A mostly helical surface that mixes leucines and aromatic rings with lysine, arginine and glutamate poses a chemical problem: a binder has to cover oily side chains without stranding the charges beside them. Here that surface belongs to UPF0122 protein PPSC2_09710, and the binder is a nanobody. All structures and all judgements of stronger, weaker or unchanged binding come from computation, not measurement.

Target sequence: MSQENRLEKTNRINRLFDFYEPLLTEKQQMFLKYYFHDDFSLGEIASEFQISRQAVYEHIKRAEQVLEMYEEKLGLLSKHERRIQDLEELNATLYDAFGKVGKPDKDTLQHVQQIVNRLQEL

Starting nanobody: QVQLVESGGGLVQAGGSLRLSCAASGRTSSIYATGWFRQAPGKEREFVAVVNWSGDRIDYAHSVKGRFTISRDNAKNTVYLQMNSLKPEDTAVYYCAVIGLRRFRGLLAYWGQGTQVTVSS

Here is the predicted structure of the unmutated complex.
Amino acid sequence: MSQENRLEKTNRINRLFDFYEPLLTEKQQMFLKYYFHDDFSLGEIASEFQISRQAVYEHIKRAEQVLEMYEEKLGLLSKHERRIQDLEELNATLYDAFGKVGKPDKDTLQHVQQIVNRLQEL
Amino acid sequence: QVQLVESGGGLVQAGGSLRLSCAASGRTSSIYATGWFRQAPGKEREFVAVVNWSGDRIDYAHSVKGRFTISRDNAKNTVYLQMNSLKPEDTAVYYCAVIGLRRFRGLLAYWGQGTQVTVSS
């Protein structure tokens, strides 16, 4: 459970970064990329920027807080996740409806699901 | 492509007011929000205010709440920042950014060139 919570936090920060990276400063982007994308340790980052491990931690913590602040202000990740969840639910409902009550053409069901998948990716 | 032109900056005495404008032109099919940011000398750029396209989500940095008001004029494709009760610490280059959604993934930001606001004591 604790290990799962750490993975969930990392996944959340990476998703926030994907949405809000264009609003971050260059420094904020670099610290988040090194730590969360490139999986550098605090010590490795400290050596790269010639600052203490504690200073690296503080930079990363502030950058995380900036991402969360943008989500508080804009809600883009939450809105995106709700849309994807609704599309997945729609897709499942269509599959069940056509698979259970009639003789829908298998190719038609697959085509509808492909369209839903494309809308989710666009 | 979106082109942004900020205007309305200048020199003003503490306690005074300025109104910044951000006029958008060009092509984007999915503007989600427009925001104002500022950068003081020697400091990192910081968030000031944001309004979404529908106008139902407006927010401000704590340091400017109650003094600044963001608004939009859809007919002019322009977003305004009314800045009242200005303080010397509000001195900065103010940038607007148009925030767009790529269809189904991610976000794009287009930045203006900035307008200087200087508040003298």

Residues are numbered sequentially along each chain, not by an antibody scheme. Each step makes replacements in the parent, the best nanobody so far, and is compared with it.

## Step 1: positions 106 and 109

G106F/A109S, in CDR3, is expected to give a weaker binder than the starting design. Neither version settles into a reliable pose, so contacts cannot explain the difference. The start remains the parent.

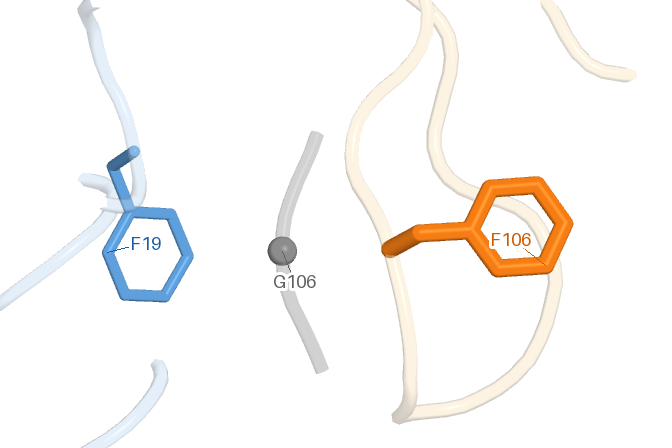
G106F near target Phe19, with the old side chain gray, the new one orange and target residues blue. Each close-up shows one of several predicted models, with close polar atoms joined by dashes; a bond that most other predictions lack is treated as absent in the text.

## Step 2: positions 103 and 104

With R103I/F104R, the nanobody is expected to be a much stronger binder. A credible pose appears, with CDR3 Ile103 against target Arg83 and Leu87, while Arg104 finds no lasting partner. Isoleucine plausibly suits the leucine and the hydrocarbon stem of Arg83, whose charge could repel an arginine, but neither replacement is tested alone. Both are carried forward.

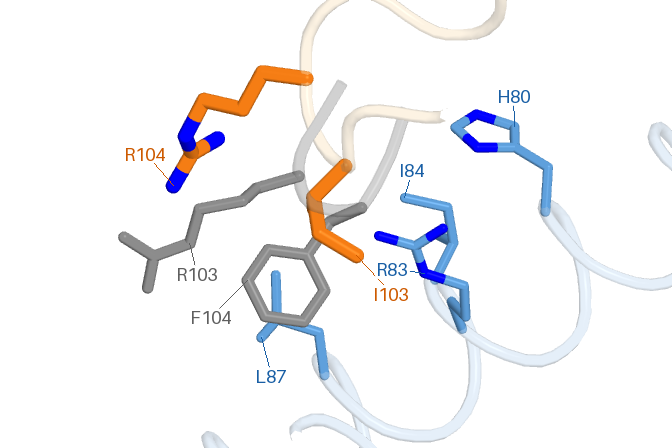
R103I/F104R by target His80, Arg83, Ile84 and Leu87, with the old binder laid onto the new pose.

## Step 3: positions 99 and 107

I99M/L107I is expected to be a much weaker binder and is dropped. In CDR3, Met99 keeps target Leu23 and adds Leu74. Leu107 lies against target Phe19, Tyr20, Pro22 and Leu23; Ile107 trades Tyr20 for Leu76 and gains a backbone hydrogen bond to Phe19. Binder Ala109 loses target Pro22. Both replacements stay hydrophobic, which suggests that shape matters at one or both positions.

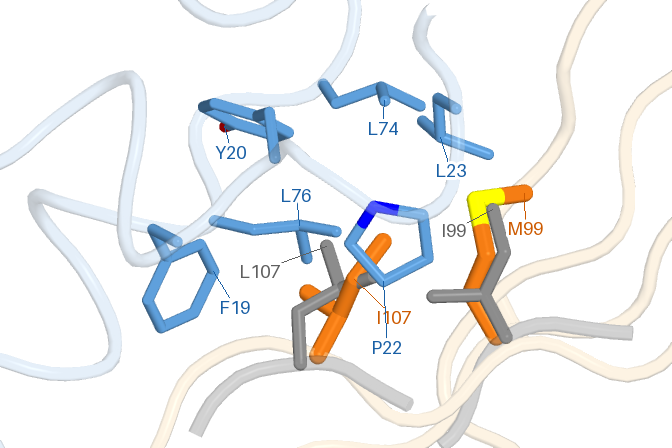
I99M/L107I among target Phe19, Tyr20, Pro22, Leu23, Leu74 and Leu76.

## Step 4: position 59

A weaker binder is expected from D59Y, so the parent stands. CDR2 Asp59 forms a salt bridge with target Lys73, whereas tyrosine only rests against it. Binder Phe47 also loses target Tyr70 and Lys73, and binder Arg57 loses its hydrogen bond to the Glu72 backbone. The charge pair probably steadies this whole region.

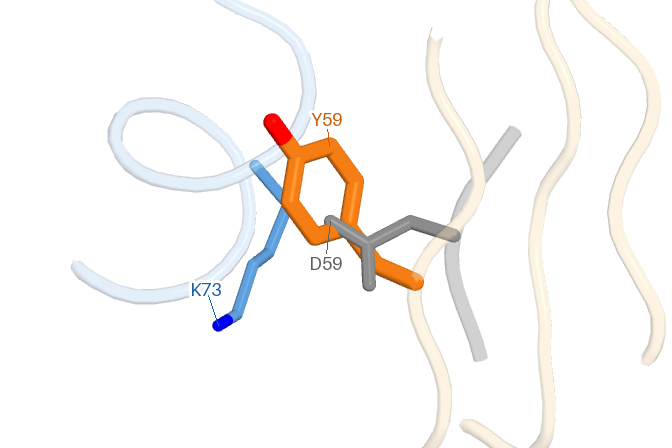
D59Y beside target Lys73.

## Step 5: positions 32 and 102

Y32E/R102Y is expected to be a stronger binder and becomes the parent. CDR1 Tyr32 touches target Leu76 and Lys79; glutamate keeps Leu76 and forms salt bridges with Lys79 and Arg83, although binder Leu101 loses Arg83. CDR3 position 102 only grazes the target as either residue. A better charge match to this basic patch is a likely reason, but the two replacements are not separated.

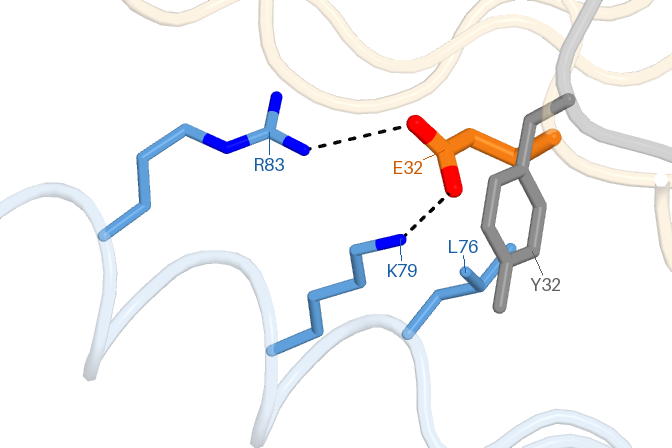
Y32E with target Leu76, Lys79 and Arg83.

## Step 6: positions 99 and 106

I99Y/G106W is expected to make a far weaker binder and is discarded. Tyr99 gives up isoleucine's contact with target Leu23, instead touching Phe19 and Leu76 and hydrogen-bonding to the Phe19 backbone. Gly106 brushes target Phe19 and His80, but Trp106 holds nothing. The pose shifts, and framework Glu44 and Phe37 lose target Thr25 and Tyr70, respectively. One or both rings may be too bulky for the parent's arrangement.

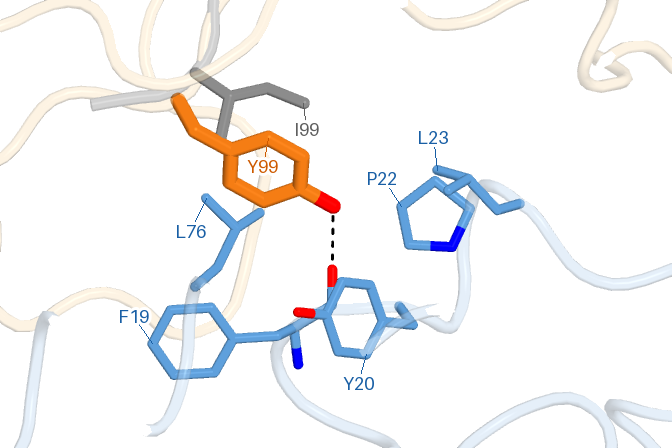
I99Y near target Phe19, Leu23 and Leu76, with the old binder laid onto the new pose.

## Step 7: positions 105 and 107

For R105N/L107D, the expectation is a much weaker binder, leaving the parent in place. CDR3 position 105 has no stable contact either way. Asp107 loses all of leucine's packing on target Phe19, Tyr20, Pro22 and Leu23, and the pose moves, pulling binder Glu44 off target Thr25 and Lys27. The likely cause is a carboxylate, which prefers water, facing an apolar patch.

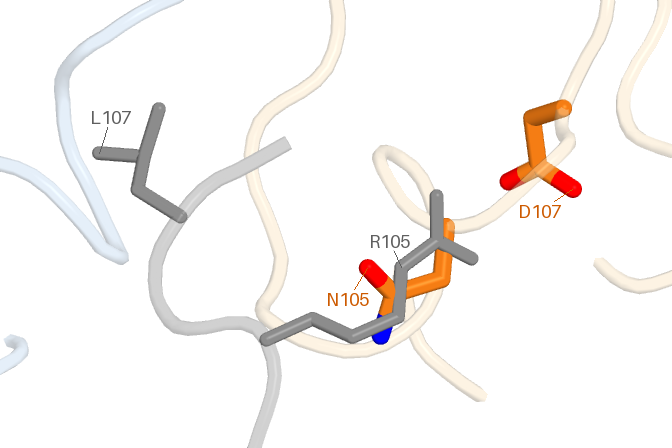
R105N/L107D, with the old binder laid onto the new pose and no target residue close enough to draw.

## Step 8: positions 105 and 108

R105S/L108H is expected to bind about as well as the parent and is not kept. Neither CDR3 position engages the target before or after, which probably explains the tolerance despite some reshuffled contacts nearby.

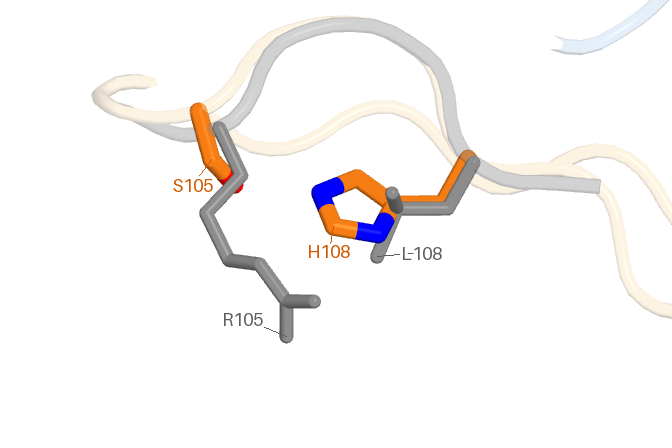
R105S/L108H, with no target residue close enough to draw.

## Step 9: position 101

L101W is expected to be a far weaker binder and is set aside. CDR3 Trp101 keeps leucine's contacts with target Phe19, Lys79 and His80, adding Arg83 and a hydrogen bond to His80. However, binder Glu32 loses its salt bridge to Arg83. The large indole may crowd out a charge pair worth more than its own new contacts.

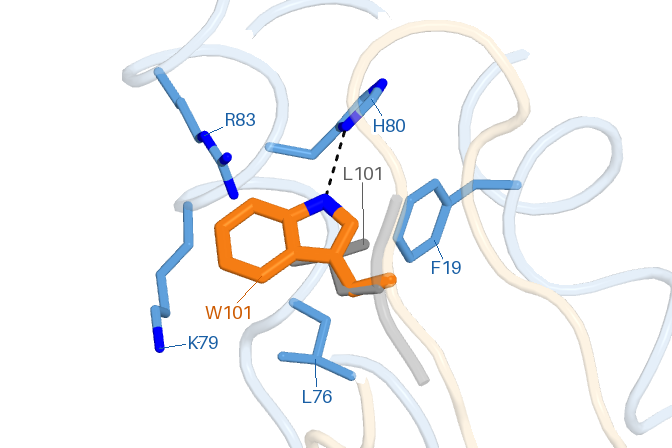
L101W among target Phe19, Leu76, Lys79, His80 and Arg83.

## Step 10: position 106

G106R is expected to yield a weaker binder, so glycine stays. Arg106 only skims target His80, and neighbouring binder Leu107 loses target Leu23. Every design with a side chain at 106 fares worse, and this single replacement suggests that the loop needs glycine's small size or flexibility.

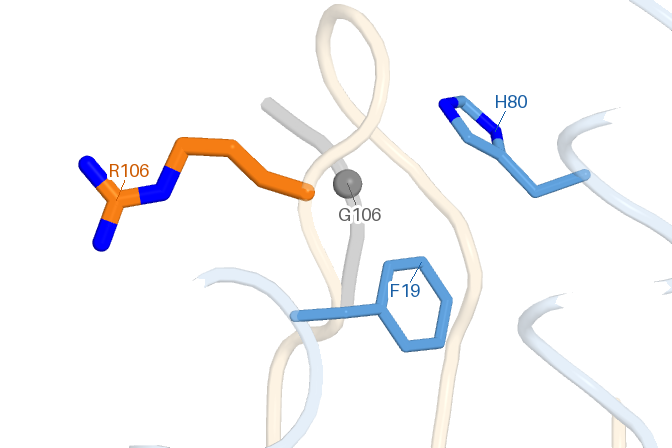
G106R near target Phe19 and His80.

## Step 11: position 105

With R105K, predicted binding is essentially unchanged, and the parent is retained. Both side chains are positive, and neither holds on to the target. Together with step 8, this points to Asp107 as the main liability in step 7.

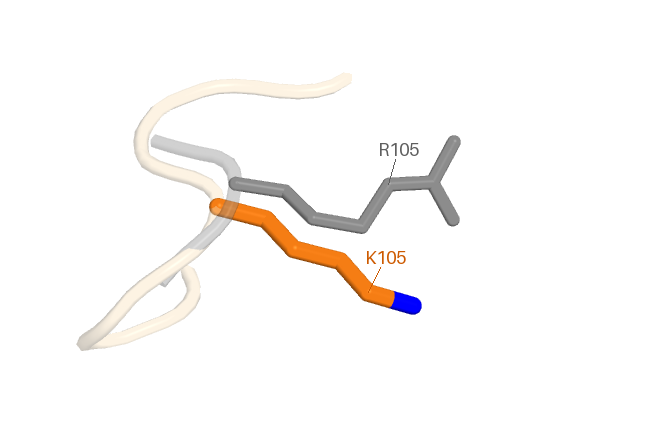
R105K, with no target residue near enough to show.

## Step 12: positions 50 and 101

V50I/L101V is expected to be a comparable binder and is not adopted. CDR2 position 50 touches target Leu74 either way. Val101 keeps target Phe19 and His80 and exchanges Lys79 for Leu76. Binder Ile103 gains target Ile84, but binder Arg57 loses hydrogen bonds to the Glu72 and Lys73 backbone, so gains and losses may cancel.

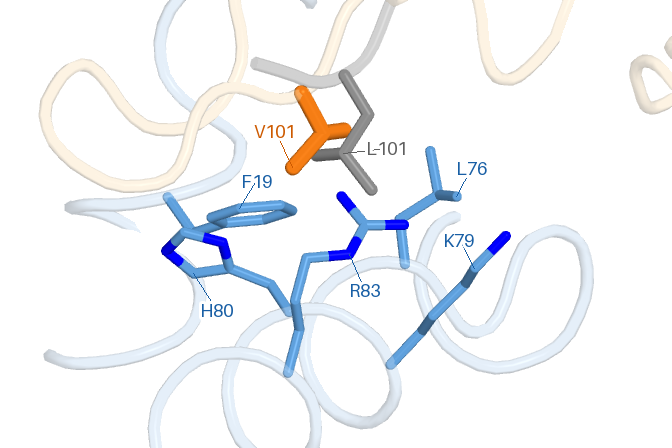
L101V among target Phe19, Leu76, Lys79, His80 and Arg83.

## Step 13: positions 59 and 103

A much weaker binder is expected from D59Y/I103D, which is dropped. Tyr59 touches target Met69 and Lys73 but again forfeits the salt bridge. Asp103 loses isoleucine's packing on target Arg83, Leu87 and Gln120, along with a backbone hydrogen bond to Leu122. D59Y alone costs less in the earlier parent, suggesting that 103 needs an apolar side chain even beside an arginine.

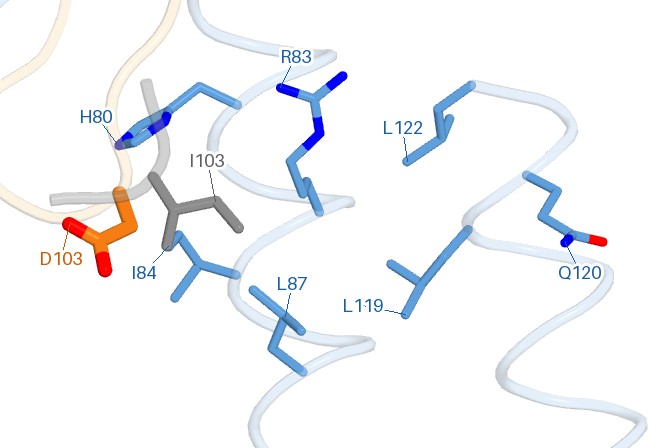
I103D near target Arg83, Ile84, Leu87, Gln120 and Leu122.

## Step 14: positions 57 and 105

R57F/R105K is expected to be a far weaker binder and is not carried forward. CDR2 Arg57 hydrogen-bonds to the backbone of target Glu72, Lys73 and Leu74 and leans on Leu74; phenylalanine merely touches Lys73. Position 105 stays unengaged. Since R105K alone is neutral, the loss points to R57F, probably because its ring cannot donate hydrogen bonds to the carbonyls at this helix end.

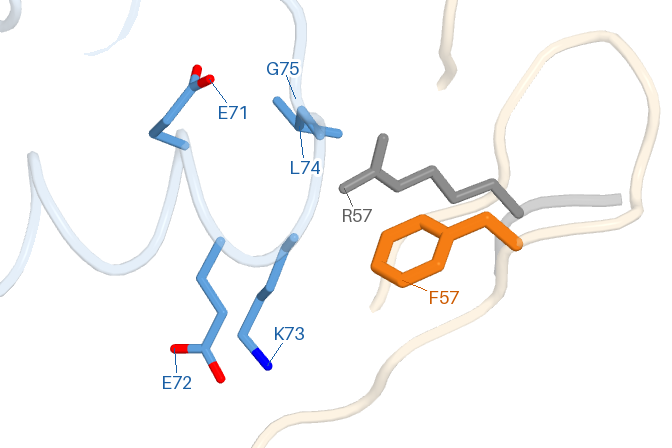
R57F by target Glu72, Lys73, Leu74 and Gly75.

## Step 15: position 104

R104H leaves expected binding about level, and the parent stays. In this parent, Arg104 makes backbone hydrogen bonds with target Gln120 and Leu122 and touches Glu121, whereas histidine keeps no regular contact. These interactions with the target's C-terminus appear to contribute little.

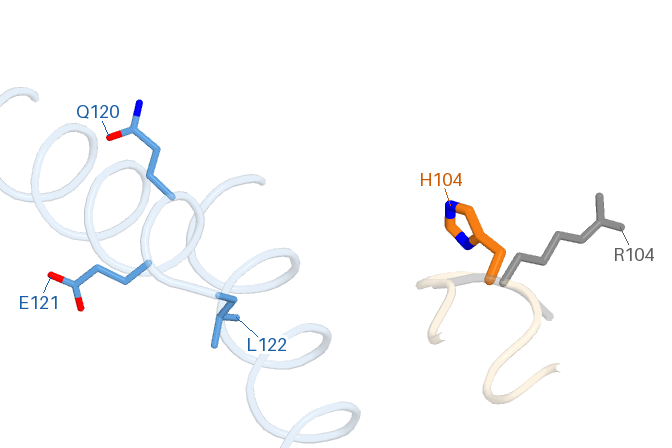
R104H near target Gln120, Glu121 and Leu122.

## Step 16: position 101

L101V alone is expected to be a stronger binder and becomes the parent. Valine again trades target Lys79 for Leu76 while keeping Phe19 and His80. Given the tryptophan result, a compact side chain seems to fit best here. The comparison with step 12 suggests that V50I offsets this benefit.

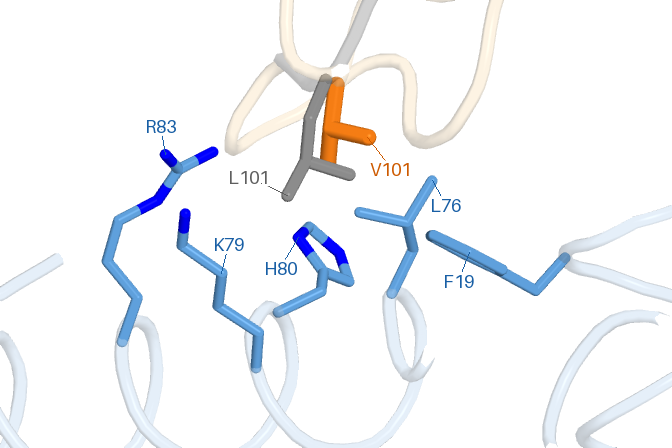
L101V with target Phe19, Leu76, Lys79, His80 and Arg83.

## Step 17: positions 52 and 108

N52L/L108H is expected to be an equivalent binder and is not retained. CDR2 Leu52 reaches target Leu74, where asparagine has no lasting contact, and position 108 stays free. Binder Val50 and Arg57 already touch Leu74, so further coverage may add little.

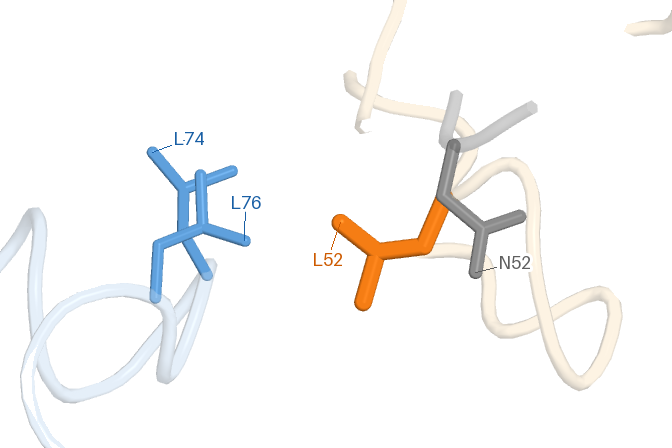
N52L near target Leu74 and Leu76.

## What this target wants

The best design carries Y32E/L101V/R102Y/R103I/F104R. It is expected to be a much stronger binder than the start, with moderate confidence in its modelled interface.

Final nanobody: QVQLVESGGGLVQAGGSLRLSCAASGRTSSIEATGWFRQAPGKEREFVAVVNWSGDRIDYAHSVKGRFTISRDNAKNTVYLQMNSLKPEDTAVYYCAVIGVYIRRGLLAYWGQGTQVTVSS

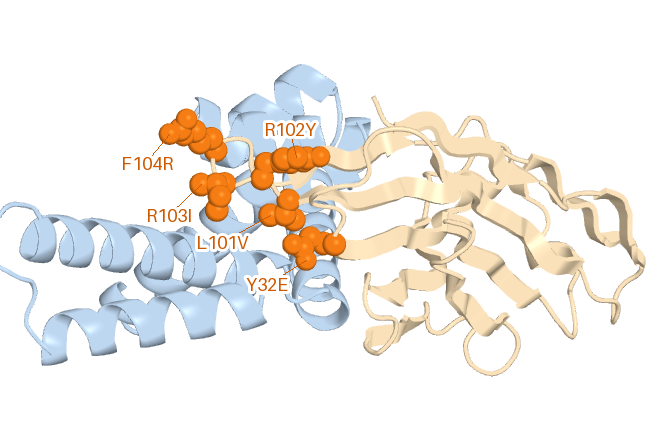
The whole final complex, with the target pale blue, the binder pale orange and side chains that differ from the start as orange spheres.

The predictions favor aliphatic CDR3 side chains of the right shape: Ile99 on target Leu23, Val101 on Phe19, Leu76 and His80, Ile103 on Arg83, Ile84 and Leu87, and Leu107 on Phe19, Tyr20, Pro22 and Leu23. Around these, they favor acids facing the target's bases, with binder Glu32 at Lys79 and Arg83 and binder Asp59 at Lys73. Binder Arg57 supplies hydrogen bonds to the backbone of target residues 72 to 74.

The framework also contributes, though it is never varied. Its Phe37 and Phe47 rest on target Tyr70, Trp111 on Leu23, and Glu44, Arg45 and Tyr60 add hydrogen bonds.

Binder positions 104, 105 and 108 appear tolerant. The predictions argue against large rings at 99 or 101, aspartate at 103 or 107, replacing Gly106, and exchanging Arg57 or Asp59 for aromatics.